Researcher: The target is an RCK N-terminal domain-containing protein from Desulfobulbaceae bacterium A2: MEYSPMHLVFYAAADGEAARGYAKRLQTLPCCGAMIVLPGGCRLNTPRCLELRSGDIIILFAADRAELEGLLASSEIFEGFRVVCVLPDLAPETLHLAGSFNPRFITTVESSLTDLSAVLHKMQLSGRSPPCMSGTSTGEPTCR

The starting binder is a nanobody: EVQLVESGGGLVQAGGSLRLSCVASGIDFRGALLAWYRQPPGNERDWVATIAYESTGYADSVKGRFTVSRDNAKNTLYLQMNSLEPEDTATYYCWDFYNDIWGQGTLVTVSS

Where do they meet?

Modeller: Every structure and binding outcome here is a computed prediction, not a measurement. Numbering is sequential along each chain, without an antibody scheme.

The site spans the target's F105 and I106 strand and neighbouring helices and loops. Binder L33 in CDR1 and F97 in CDR3 rest against target L95 and I106, while framework W47 covers target A91 and P92. CDR2 reaches target L90 and a polar patch of S111, S112 and D115.

Researcher: What does the binder mutation S55G do?

Modeller: Predicted affinity falls sharply. Glycine removes the CDR2 hydroxyl that hydrogen-bonds to target S111, and no reliable pose emerges. The lost bond or a looser loop could be responsible.

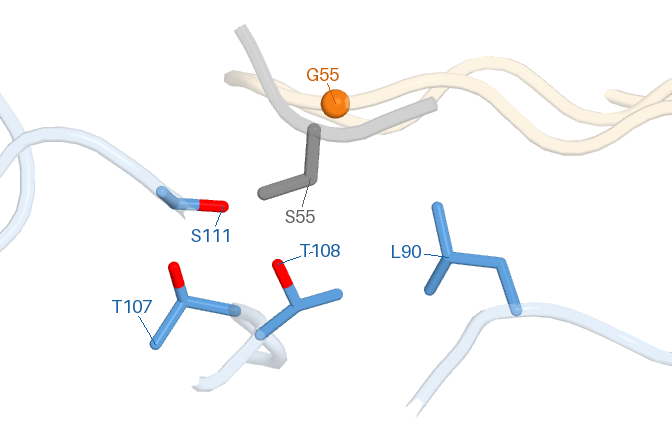
S55G near target L90, T108 and S111, with the old side chain gray, the new orange and target residues blue. The close-ups each come from a single predicted structure, whose polar contacts are dashed; some don't hold up in repeat predictions, and the text doesn't count them.

Researcher: And G31F with Y98F?

Modeller: Predicted binding is greatly improved, making this the running best. In CDR1, G31 has no stable contact, whereas F31 lies against target F105, A118, V119 and K122. In CDR3, Y98 touches target R104 and hydrogen-bonds to the I106 backbone; F98 instead lines P103 through I106. Binder D28 also gains a salt bridge to target K122. Burying more nonpolar surface probably helps, though neither mutation can be credited alone.

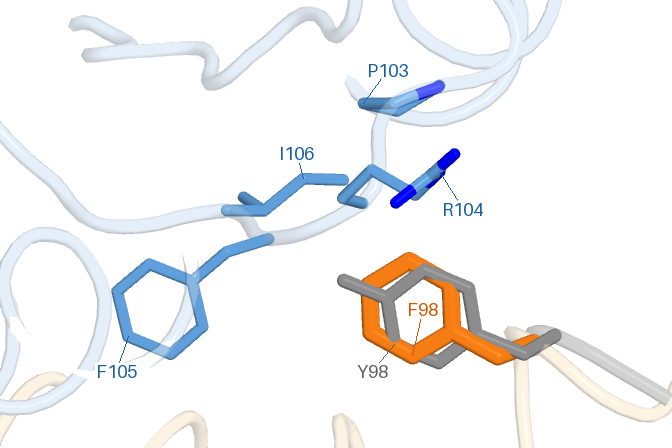
Y98F beside target P103, R104, F105 and I106.

Researcher: What about G57W?

Modeller: It is predicted to be very harmful. G57 in CDR2 only grazes target L90, and with tryptophan the binder cannot be confidently placed. There may be little room here.

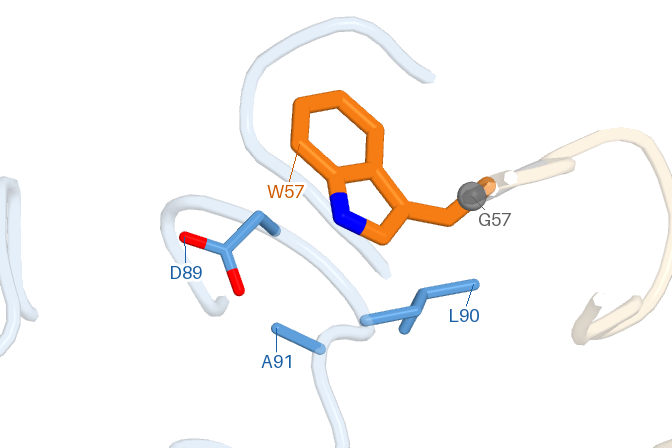
G57W near target D89, L90 and A91.

Researcher: How does L33I fare?

Modeller: Predicted binding is much reduced. Leucine reaches target L95 and I106, isoleucine only I106, and the binder's D28 salt bridge disappears. Branching nearer the backbone seems to fit this hydrophobic patch poorly.

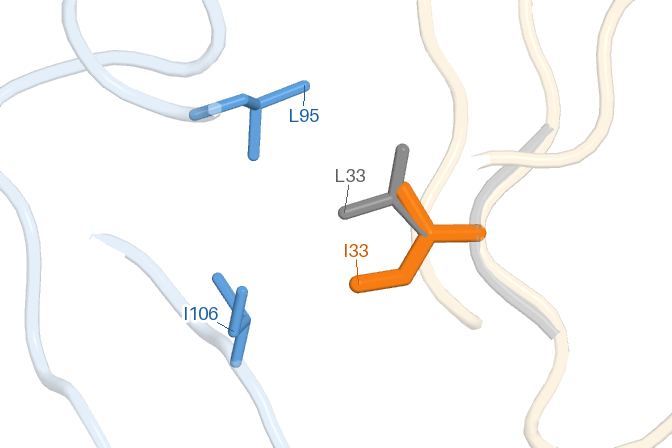
L33I with target L95 and I106, the old binder overlaid on the new pose.

Researcher: What comes of E54D with G57A?

Modeller: Predicted binding is essentially unchanged, so the running best stays. In CDR2, E54 hydrogen-bonds to target S112, while D54 adds bonds to S111 and the S112 backbone. A57 leans on target L90, but binder W47 loses target A91.

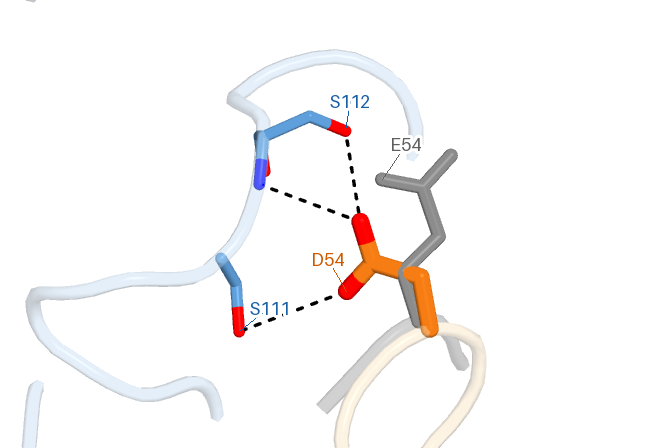
E54D beside target S111 and S112.

Researcher: And a round with E54D alone?

Modeller: Predicted affinity rises, and this becomes the running best. The shorter aspartate makes the same added bonds, apparently placing its carboxylate better against the target's serines. The comparison suggests G57A cancels that benefit.

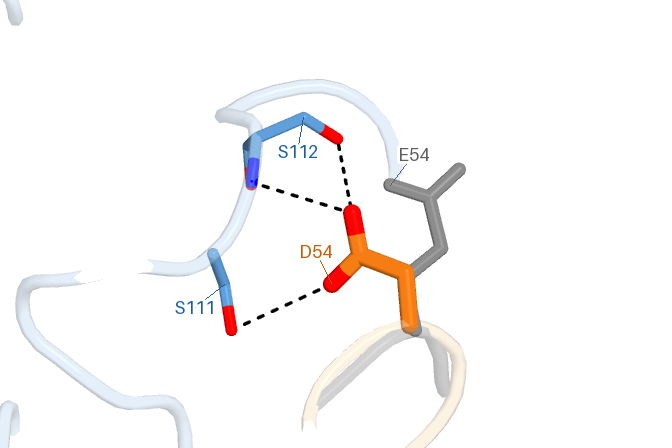
E54D with target S111 and S112, the old binder overlaid on the new pose.

Researcher: What does A52V do?

Modeller: It is predicted to boost binding and is carried forward. Both side chains touch target L90 from CDR2, but valine may fill the space better. Binder F31 also regains target K122, a contact that comes and goes, and binder Y53 meets target V119.

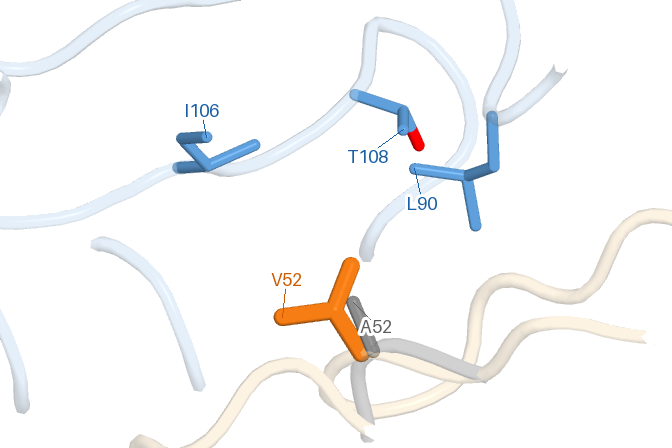
A52V near target L90, I106 and T108.

Researcher: How about T50P with Y53L?

Modeller: The pair is predicted to be strongly deleterious. Binder position 50 still touches target L90. Y53 contacts target T107, D115 and V119, whereas L53 contacts F105 and D115, and binder F31 loses target A118 and K122. Proline's backbone constraint or leucine's altered packing could be to blame.

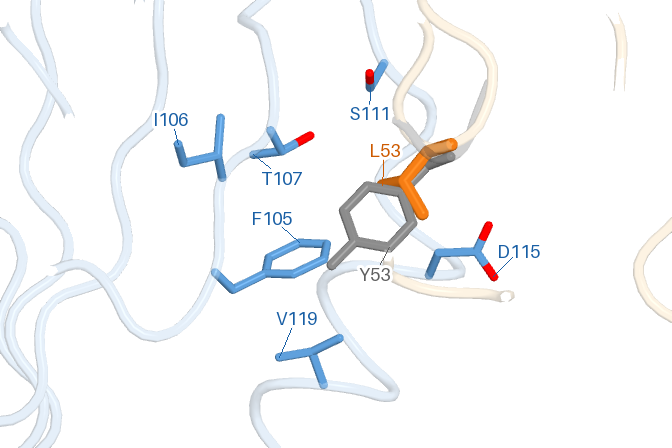
Y53L among target F105, T107, D115 and V119.

Researcher: And F98V?

Modeller: Predicted affinity falls steeply, with no dependable pose. Valine is probably too small to replace a ring spanning target P103 through I106.

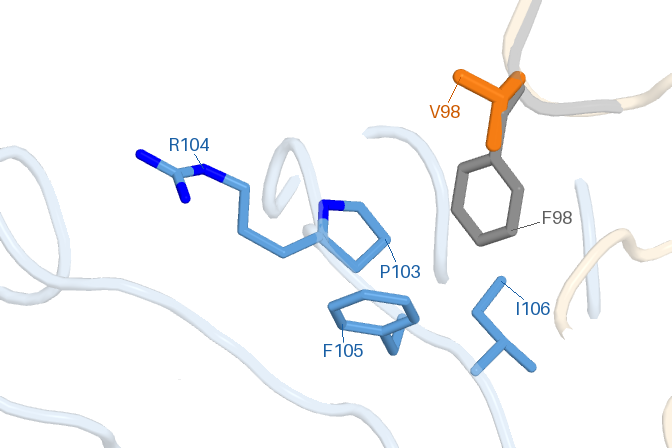
F98V overlaid on the earlier design's pose, beside target P103 through I106.

Researcher: What happens with Y53K?

Modeller: It is predicted to diminish binding greatly. Lysine touches target F105 and D115 without forming a salt bridge, and gives up T107 and V119. Binder D54 also loses target S111, which may add to the cost.

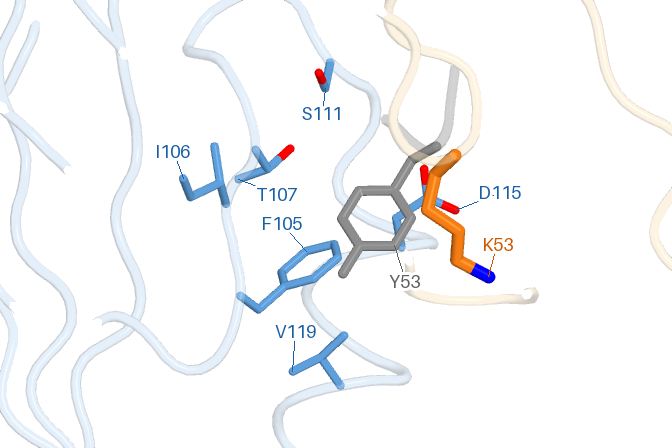
Y53K among target F105, S111, D115 and V119.

Researcher: And Y53R?

Modeller: Predicted binding is reduced, though less severely. Arginine does form a salt bridge with target D115, but binder D54 loses its bonds to target S111 and the S112 backbone. The new charge pair seemingly fails to repay that disruption.

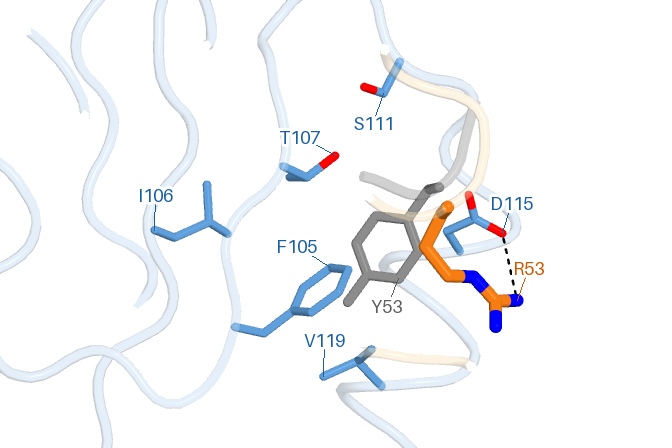
Y53R among target F105, S111, D115 and V119.

Researcher: How does D28L fare?

Modeller: It is predicted to be very harmful. Leucine cannot keep CDR1's salt bridge to target K122 and finds no lasting partner. Binder F31 and Y53 lose contacts too, suggesting that the bridge steadies nearby packing.

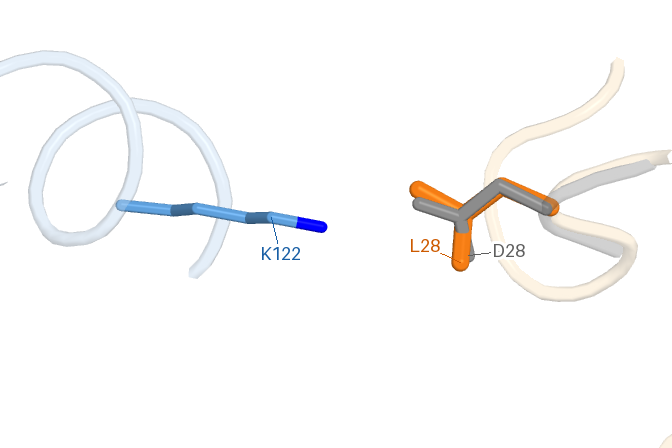
D28L near target K122.

Researcher: What about V52G?

Modeller: Predicted affinity falls a long way, and the pose becomes uncertain. Glycine removes the side chain resting on target L90. With valine ahead of alanine and glycine faring badly, nonpolar bulk appears useful here.

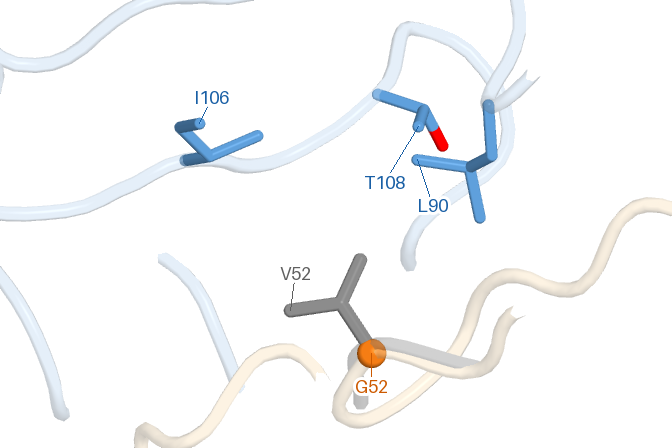
V52G overlaid on the earlier design's pose, near target L90, I106 and T108.

Researcher: And I51R with S55Q?

Modeller: Together they are predicted to be neutral, and neither is kept. I51 only brushes target L90, and R51 has no consistent contact. S55 hydrogen-bonds to target T108 and S111, whereas Q55 rests against T108, E110 and S111. Packing may substitute for those bonds, though the two mutations could also offset each other.

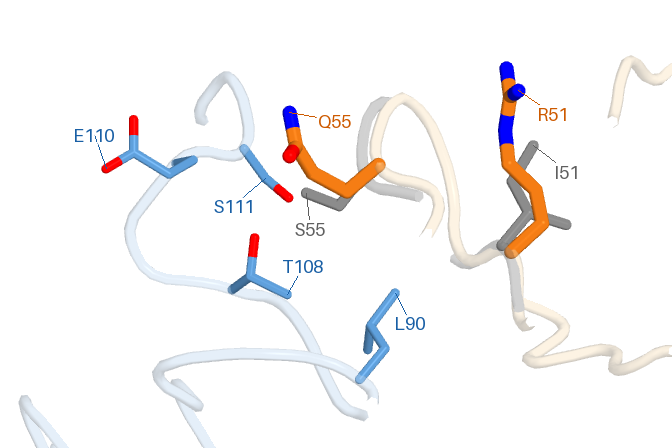
S55Q and I51R with target L90, T108, E110 and S111.

Researcher: What does F98P do?

Modeller: Predicted binding is drastically reduced, with no trustworthy pose. Proline removes the aromatic ring along target P103 through I106, as valine does, and may also distort CDR3.

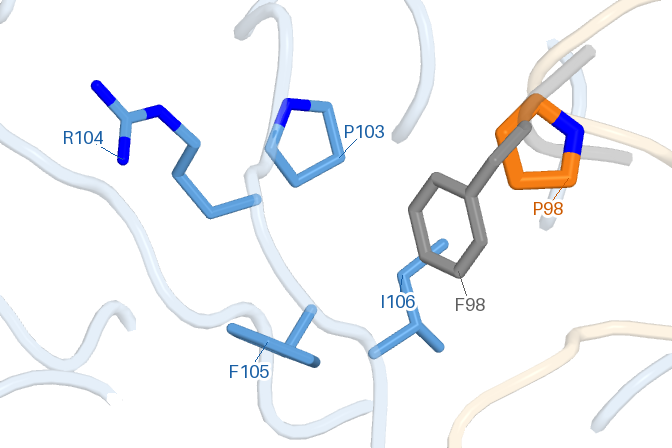
F98P overlaid on the earlier design's pose, beside target P103 through I106.

Researcher: How about Y53G?

Modeller: It is predicted to be beneficial and becomes the running best. Glycine gives up tyrosine's packing and only skims target D115. However, binder F31 now touches D115, framework R70 forms a salt bridge with it, and binder D54 no longer sits close to its like charge. Removing the side chain may let other residues settle around D115 in a way that leucine, lysine and arginine do not.

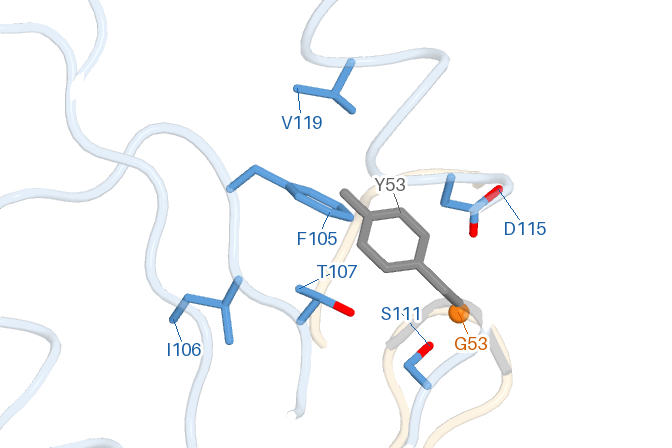
Y53G among target F105, T107, D115 and V119.

Researcher: Which design is best overall?

Modeller: The one carrying G31F, A52V, Y53G, E54D and Y98F, whose predicted binding is greatly improved over the start: EVQLVESGGGLVQAGGSLRLSCVASGIDFRFALLAWYRQPPGNERDWVATIVGDSTGYADSVKGRFTVSRDNAKNTLYLQMNSLEPEDTATYYCWDFFNDIWGQGTLVTVSS

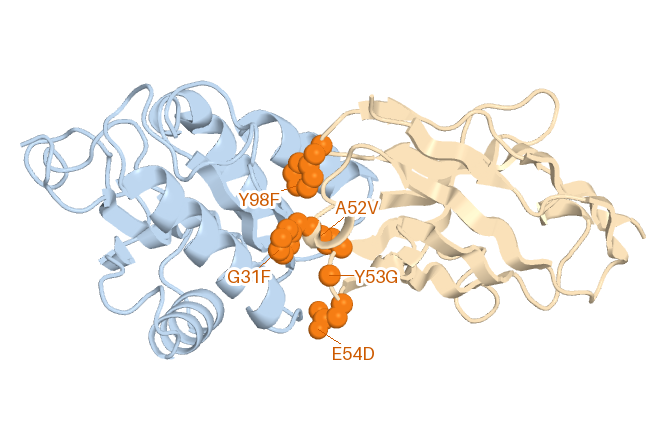
The whole final complex, with the target pale blue, the binder pale orange and side chains that differ from the start as orange spheres.

Researcher: What does this target want from a binder?

Modeller: The predictions favor a nonpolar centre. Binder F31 covers target F105, A118 and V119, and an aromatic ring at binder position 98 lines target P103 through I106. Binder L33 and F97 cover target L95 and I106, while binder W47, T50 and V52 meet target L90 through P92.

Around that centre, they favor matched polar partners: binder D54 and S55 for target T108, S111 and S112, binder D28 for target K122, and binder R30 and R70 for target D115. Glycine is preferred at binder positions 53 and 57.

They disfavor glycine at binder positions 52 and 55, isoleucine at 33, long positive side chains at 53, bulk at 57, and losing either the charge at 28 or the ring at 98.